The starting design is an antibody Fv that sits mainly along one helix of YhbY, a ribosome assembly RNA-binding protein from Planctomycetota.

Target: MDPAQRRTLKTQAHHLKHRMTIGKAGVNDAVIETIRRHFDHVELLKIRMTMDDAAEVDLAGEEIASRVPCEFIARVGHVGIFFRSQQEQPASPVSASDASLDAASGESTVSPL

Starting design: VH: QVQLVQSGAEVKKPGSSVKVSCKASGGTFGPKVFSWVRQAPGQGLEWMGWIIRISGNTNYAQKFQGRVIITADESSNTAYMELNSLKSEDTAVYYCAKYEFLPGPSPLDNAALVLAIWGQGTMVTVSS VL: DIVLTQTPLSLPVSLGDQASISCRSSQSLQESYLGNVLHWYLQKPGQSPKLLIYKVSIRASGVPDRFSGSGSGTDFTLKISRVEAEDLGVYFCSQLGPNLIQTFGAGTKLELK

Modelled complex:
Amino acid sequence: MDPAQRRTLKTQAHHLKHRMTIGKAGVNDAVIETIRRHFDHVELLKIRMTMDDAAEVDLAGEEIASRVPCEFIARVGHVGIFFRSQQEQPASPVSASDASLDAASGESTVSPL
Amino acid sequence: QVQLVQSGAEVKKPGSSVKVSCKASGGTFGPKVFSWVRQAPGQGLEWMGWIIRISGNTNYAQKFQGRVIITADESSNTAYMELNSLKSEDTAVYYCAKYEFLPGPSPLDNAALVLAIWGQGTMVTVSS
Amino acid sequence: DIVLTQTPLSLPVSLGDQASISCRSSQSLQESYLGNVLHWYLQKPGQSPKLLIYKVSIRASGVPDRFSGSGSGTDFTLKISRVEAEDLGVYFCSQLGPNLIQTFGAGTKLELK
């Protein structure tokens, strides 16, 4: 990700409300799927993560980025900022008849495990 | 698959410093969390510290606090470990290793954060 | 810091023997989101350590089923049902503990009689 793009996305995220909160039990498959569903409708997502310290929040953000997939843009306190582009896929209003075949798949590679 | 390639062996005098590099190749996605672990000849594994890419947040083992500096360069996918004020006791193989999130036994279980991918090691010899 | 104590430090065997290696932790290991769970590594002569078993009992990819892990609380065991020549080397237990501090046992050298 280009540094100028990163700065722009961080500024945009400043005005966002938290979309979801992740508890101290951490990240699991259900959490990842919920985040994927949010990215069907938005490109920029603010997630509050209730772990006790910044390192735990950073590690949760790294898991999200690798598994969704998405970009982990920044961490501010207990809040992670995440981005996934929708440039390849239009929103749902045209879905019935349109042949837009680009799935919501990201460019990231999931760990082979 | 990710591979970690470390810089070559070094011979150093007491009181000097060493900086070892560790380049990740063959894929750059997934968690960018790295530890440095050393092994003195004939001895076990000793954790030195880790770094988390997004924040540059580090944690060092108490034994090395004040002597070790771990950094990462996002643009080159390279982590570095610098050890200052070298002594003969610092003679060891220095490994970089990368964490992975490995799946639990069911979809409802958390993945494990495990130190899964290891570099080839860098021999550092400290002698006068 | 959590101390991991391995026994024995040296384990001479004949090929085909059963082998058992113990790892005891200074505090009970109760799995959390990011850690407090035991893993096992094998370091063959002249090689880097390689993950063998994670989360007490889950074999890493490519690890044969003659390896098994068990235990809970403070007591953990690695067993090899029939030792083969490729199994020789040093076995380490490990865990990521409170404050995300990584620790290792001292190692158990599996070697021929």

Numbering is sequential along each chain. Target A55 and L59 form a small hydrophobic patch among the acidic E56, D58, E62 and E63. Heavy V33, W50, I52 and L113 gather around it with light L34 and L100, while heavy F101 and light Y33 both reach target E63. Structures and outcomes alike are computed here: a prediction, not an assay, settles each comparison.

The first design changes heavy I to D at position 54, heavy F to H at position 101 and light Y to N at position 33. The isoleucine touches target D58, F72 and A74, the phenylalanine E62 and E63, and the tyrosine G26, V27, A60 and, through a hydrogen bond, E63. When these mutations are introduced, the predicted complex is far weaker. No reliable pose emerges, though lost packing and an added acid beside target D58 are plausible causes.

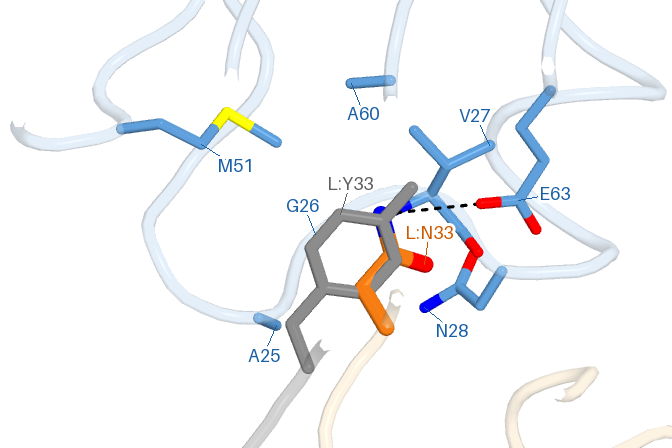
Light Y to N at position 33, with the old side chain gray, the new one orange, and target residues including G26, V27, A60 and E63 blue. These views use one predicted model apiece and draw its polar contacts as dashes; the discussion ignores those that don't recur across predictions.

Next come heavy F to N at position 101, against target E62 and E63, and heavy A to R at position 111, which only grazes E63. This variant's affinity is estimated to be lower than that of the starting design. Its pose is uncertain, but any attraction between arginine and the acidic helix seems not to repay losing the ring.

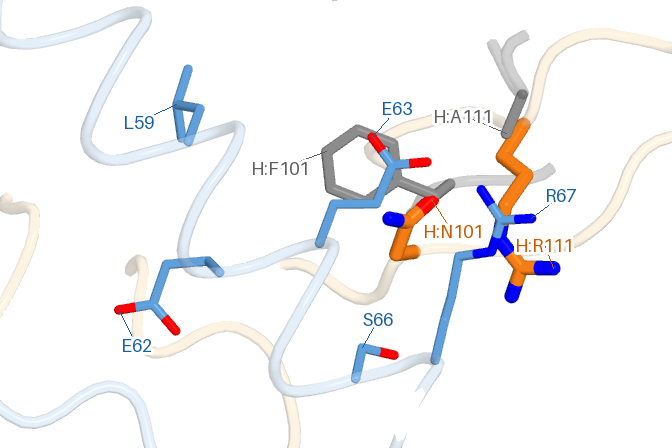
Heavy F to N at position 101 and A to R at position 111, near target E62, E63 and R67.

Another design takes heavy F to L at position 29, light Y to F at position 33 and light L to D at position 100. Heavy F29 has no steady contact, light Y33 hydrogen-bonds to target E63, and light L100 rests on A55 and L59. If these go ahead, the starting design is expected to remain the better binder. Light F33, lacking the hydroxyl, moves to target M51 and E56, and the aspartate hardly reaches the hydrophobic patch. Either could account for the drop.

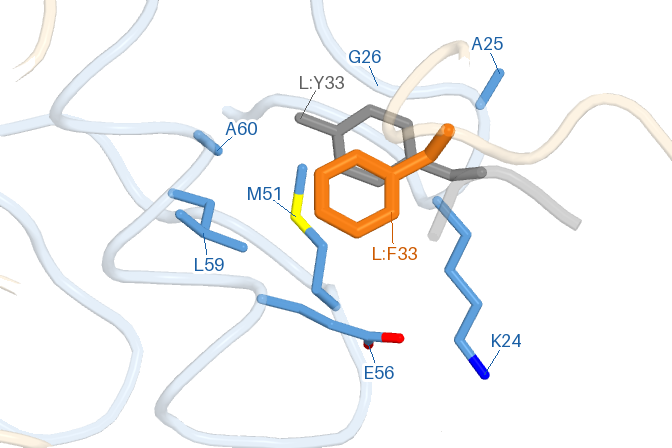
Light Y to F at position 33, with target G26, M51, E56 and A60.

Heavy F to A at position 29, still without a steady partner, is paired with heavy I to M at position 52, which lies against target A55, D58 and L59. With both introduced, the modelled complex is weaker. Methionine keeps the same partners, but heavy I54 and S55 lose their contacts with target D58, so the longer side chain may disturb its own loop.

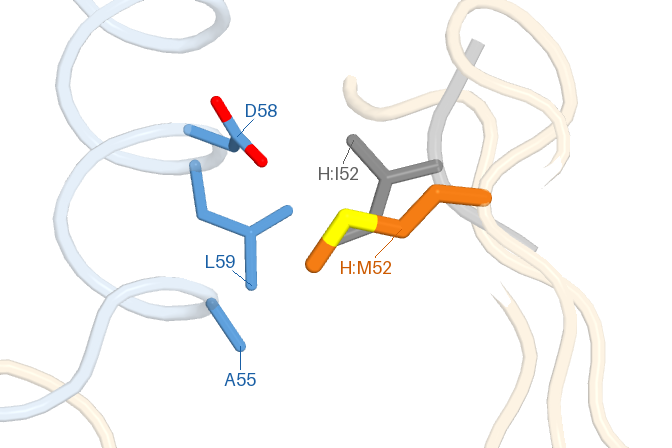
Heavy I to M at position 52, beside target A55, D58 and L59.

Heavy N to F at position 57 replaces a residue that just brushes target A54, A55 and D58. The variant's estimated affinity is higher than the starting design's, making it the best design so far. The ring lies against target A54, A55 and R75, although heavy W50 loosens from A55. It probably covers the small alanines better than a short polar amide can. This mutation is carried forward.

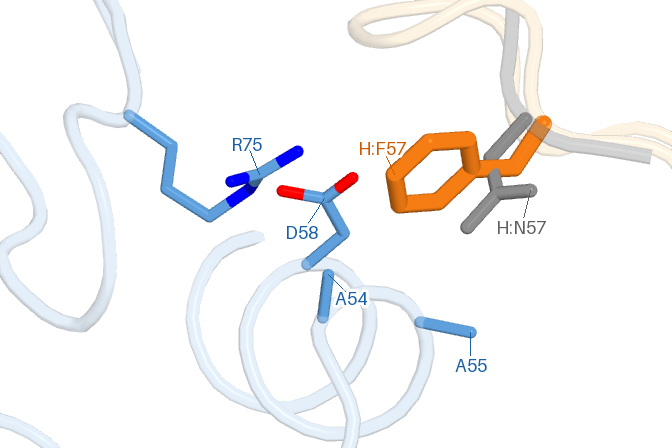
Heavy N to F at position 57, with target A54, A55, D58 and R75.

On that background comes heavy F to I at position 101, where the ring now rests on target E63. If it goes ahead, the best design so far is predicted to be much the better binder. There is no trustworthy pose to inspect, but the result suggests that hydrophobicity alone is insufficient here.

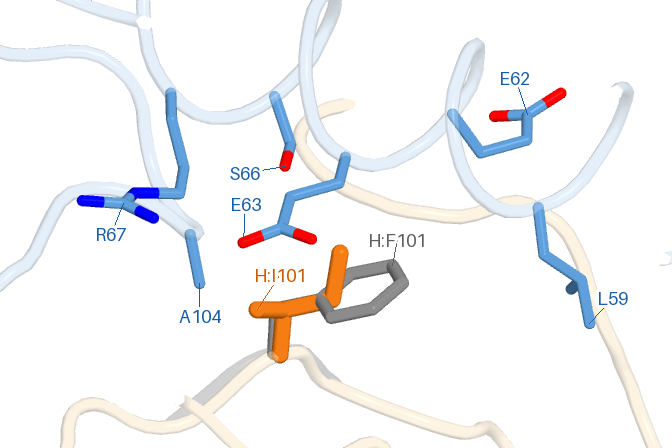
Heavy F to I at position 101, laid onto the earlier design's pose near target E62, E63 and S66.

The next design has heavy P to Y at position 31 and heavy W to V at position 50. The proline contacts target E62 and S66, and the tryptophan skims A55. When both are introduced, the computed complex is far weaker, with no dependable pose. The proline may shape its loop and the tryptophan may brace its neighbours, but their effects can't be separated.

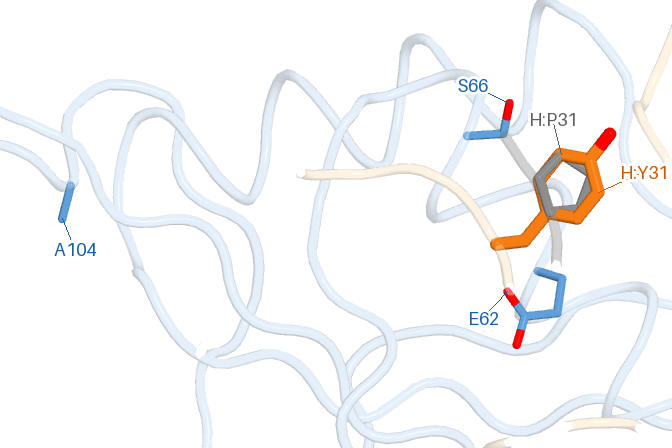
Heavy P to Y at position 31, near target E62 and S66.

Heavy V to S at position 33 comes with heavy F to W at position 101. The valine touches target L59 and E62, the phenylalanine E63. Affinity is estimated to be far below that of the best design so far. The pose is unresolved, though serine would plausibly cover target L59 poorly and tryptophan may be too bulky.

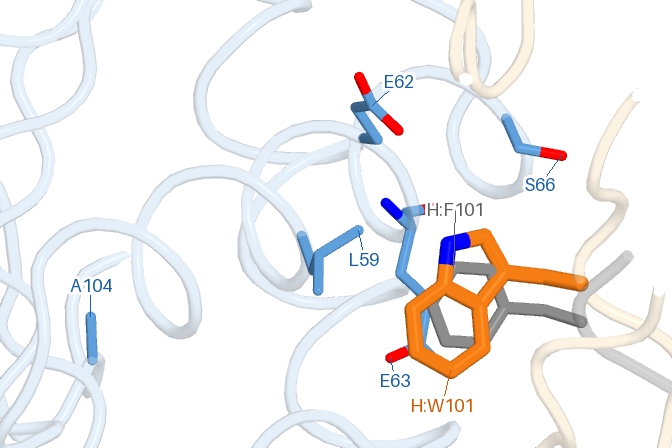
Heavy F to W at position 101, with target L59, E62, E63 and S66.

Then come heavy R to M at position 53 and heavy A to G at position 112. The arginine sits near the likewise positive target R6, and the alanine has no lasting contact. With these in place, the best design so far is predicted to be outperformed, and both are kept. Neither new residue steadily touches the target. Relief of charge repulsion is a reasonable inference, but glycine could also help its loop settle.

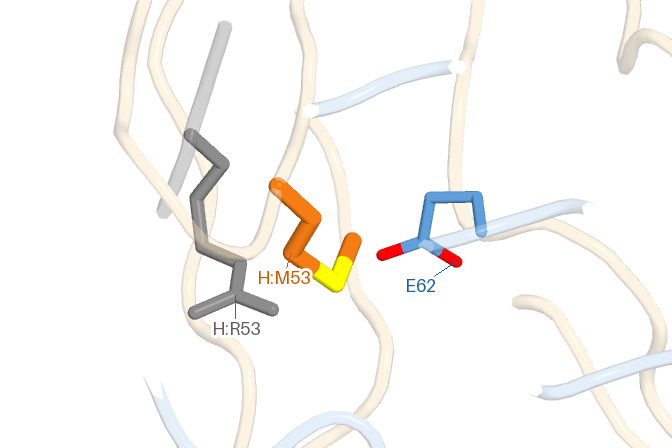
Heavy R to M at position 53, with target E62.

The following design combines heavy I to V at position 54, heavy P to F at position 103 and light L to E at position 34. The isoleucine contacts target F72, the proline nothing consistently, and the leucine E56 and L59. Once they are introduced, the predicted complex is much weaker and cannot be placed with confidence. Glutamate beside target E56 is a likely liability, though any of these could contribute.

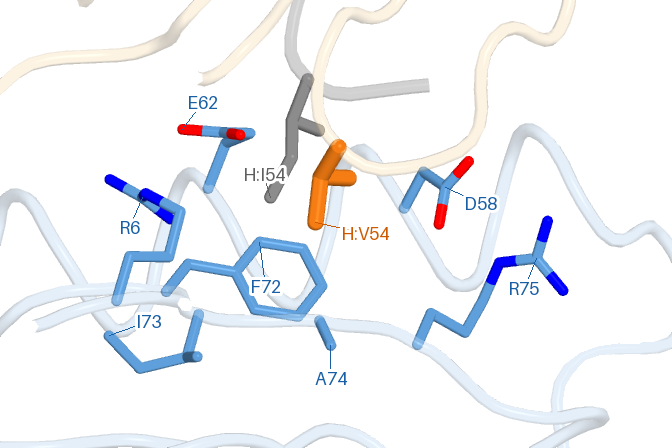
Heavy I to V at position 54, near target D58, F72 and A74.

Heavy I to L at position 52 moves a branch in the side chain touching target A55, D58 and L59. The variant's affinity is estimated to be lower than that of the best design so far. Leucine keeps only D58, and a salt bridge from heavy E74 to target R6 also goes. Together with the methionine design, this suggests that isoleucine's particular shape matters.

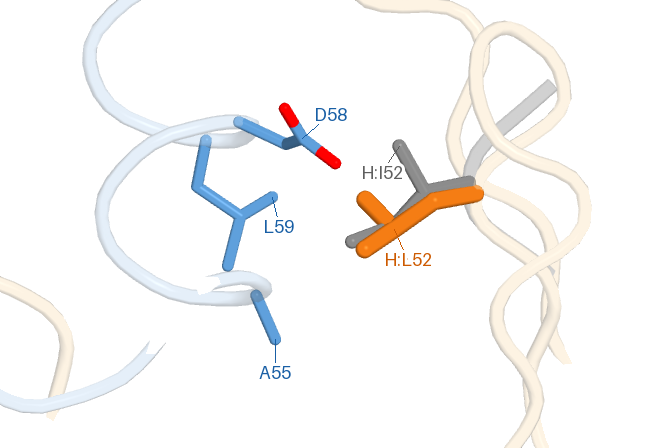
Heavy I to L at position 52, beside target A55, D58 and L59.

Next, heavy F to I at position 101 joins light S to Y at position 61 and light L to I at position 100. The phenylalanine meets target E63, the serine has no steady partner, and the leucine covers A55 and L59. If these go ahead, the best design so far is expected to bind far better. No reliable pose results. The heavy mutation was very costly alone, so little can be learned about the light ones.

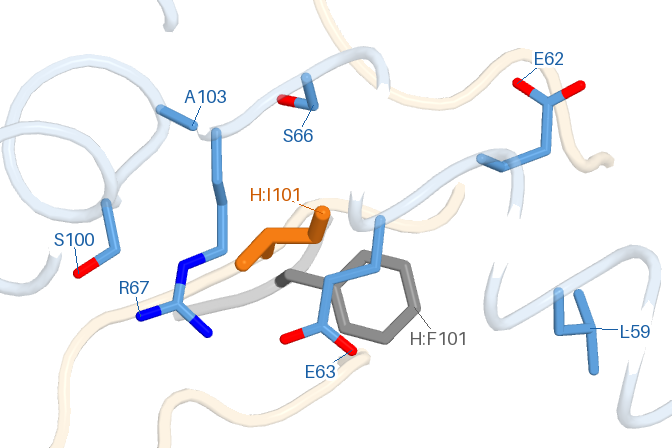
Heavy F to I at position 101, with target E62, E63, S66 and R67.

Heavy I to R at position 54, against target F72, is combined with light I to V at position 101, which makes no regular contact. With these introduced, the modelled complex is far weaker. Arginine keeps the F72 contact, forms a salt bridge with target E62 and hydrogen-bonds to the backbone of F72 and I73. However, it also approaches target R6, the pose shifts, and heavy N110 loses its bond to the target V27 backbone. The local gains apparently fail to cover the wider disruption.

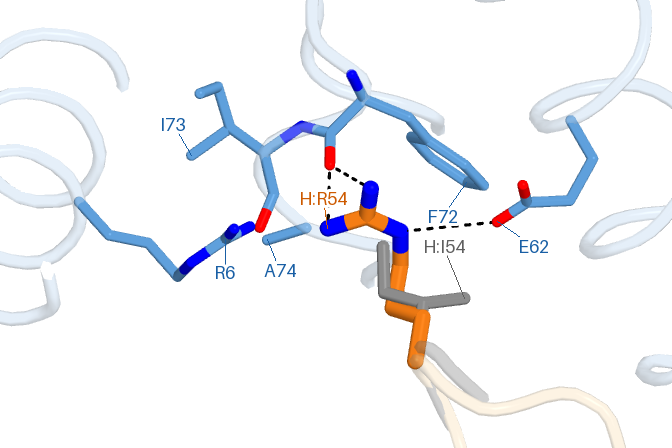
Heavy I to R at position 54, with target R6, E62, F72 and I73.

Another design makes heavy K to R at position 32, heavy S to K at position 55 and light L to V at position 34. Beforehand, the lysine's backbone hydrogen-bonds to target E62, the serine bonds to D58, and the leucine touches E56 and L59. Estimated affinity is far lower than for the best design so far. In a shifted pose, heavy R32 has no steady contact, heavy K55 trades target D58 for F72, and light V34 keeps only L59. Heavy I52 and F57 lose packing too, so the damage seems spread across the interface.

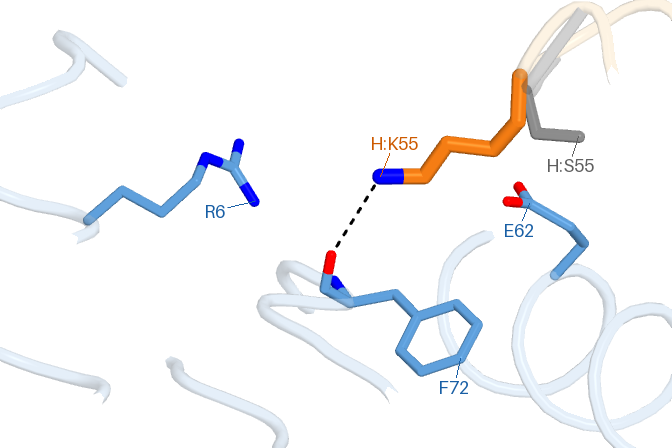
Heavy S to K at position 55, with the old binder laid onto the new pose near target R6, E62 and F72.

The heavy chain then takes G to T at position 30, K to R at position 32 and A to L at position 116. The glycine grazes target E62 and S66, the lysine's backbone bonds to E62, and the alanine has no steady contact. If these go ahead, the best design so far is predicted to be surpassed, so all are carried forward. Heavy R32 keeps the backbone bond and adds a salt bridge to target E62, despite nearby R6. Heavy T30 and L116 add no direct contacts. Heavy P31, V33 and L108 gain contacts with target S66, E62 and N28 respectively, while heavy L113 leaves L59. The salt bridge is a tempting explanation, but the arginine is never tested alone and forms no such bridge in the previous design.

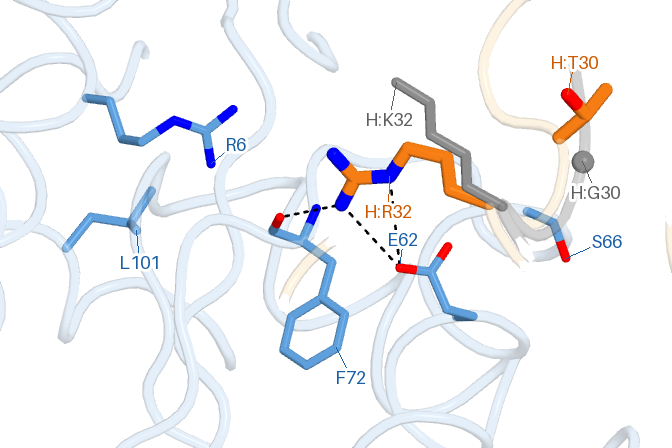
Heavy K to R at position 32 and G to T at position 30, near target R6, E62 and S66.

Heavy F to W at position 101 now enlarges the ring resting on target E63, with nothing else changed. When it is introduced, the computed complex is far weaker. Tryptophan still touches E63, but heavy F29 loses target E71 and heavy V33 loses E62. The extra bulk may push the neighbouring loop out of place.

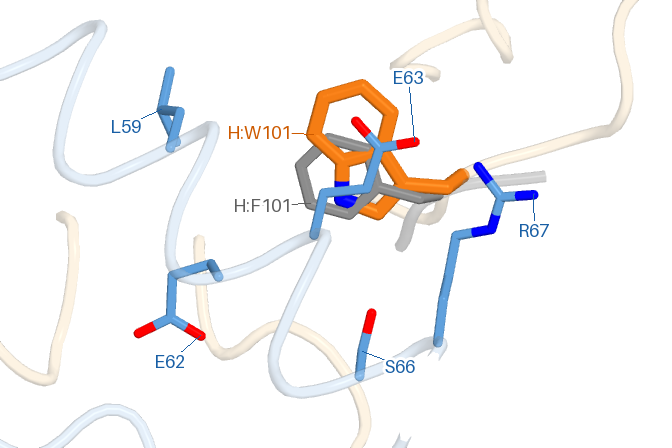
Heavy F to W at position 101, beside target L59, E62, E63 and R67.

Heavy P to L at position 107 alters a residue that leans on target D29 and shares a backbone-to-backbone hydrogen bond with it. The variant's affinity is estimated to be close to that of the best design so far, and proline stays. Both contacts survive, probably because they depend little on the side chain.

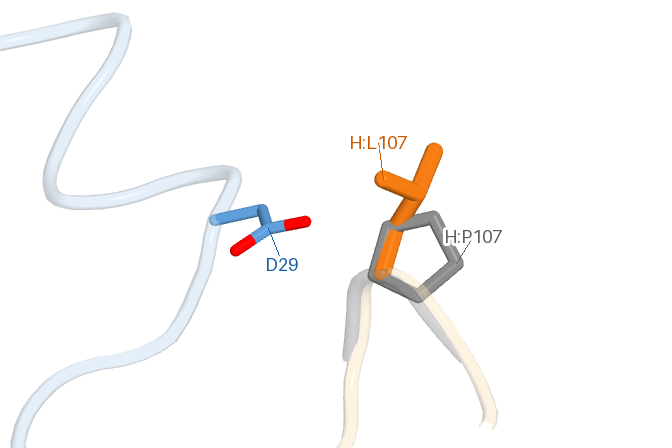
Heavy P to L at position 107, with target D29.

The best design overall carries heavy T30, R32, M53, F57, G112 and L116 with an unchanged light chain, and is predicted to bind far better than the start.

Final design: VH: QVQLVQSGAEVKKPGSSVKVSCKASGGTFTPRVFSWVRQAPGQGLEWMGWIIMISGFTNYAQKFQGRVIITADESSNTAYMELNSLKSEDTAVYYCAKYEFLPGPSPLDNAGLVLLIWGQGTMVTVSS VL: DIVLTQTPLSLPVSLGDQASISCRSSQSLQESYLGNVLHWYLQKPGQSPKLLIYKVSIRASGVPDRFSGSGSGTDFTLKISRVEAEDLGVYFCSQLGPNLIQTFGAGTKLELK

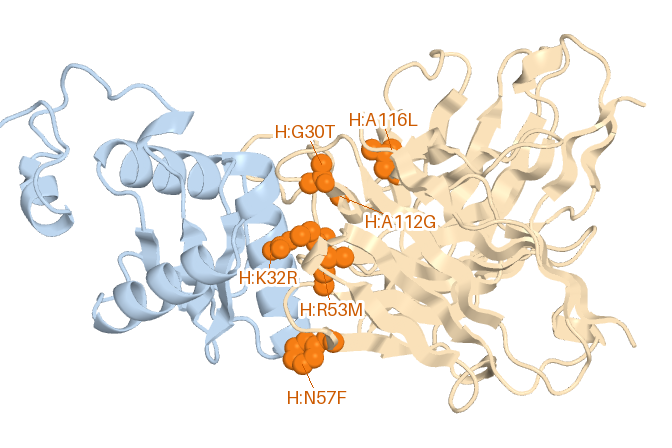
The whole final complex, target pale blue and binder pale orange, with side chains that differ from the start as orange spheres.

The predictions favor closely fitted hydrophobic cover over target A55 and L59, supplied by heavy V33 and I52 and light L34 and L100. They favor phenylalanine at heavy 57 to extend that cover to target A54 and R75, and specifically phenylalanine at heavy 101 against E63, where isoleucine and tryptophan each cost a great deal.

Around that core, with evidence only from combined mutations, they favor hydrogen-bond donors for the target's acids: heavy S55 for D58, heavy R32 for E62 and light Y33 for E63. They also lean toward uncharged side chains at heavy 53 and 54. Avoid adding acids near the target's acidic helix, putting long positive side chains at heavy 54 or 55, or assuming that a conservative swap at heavy 52 or 101 is harmless.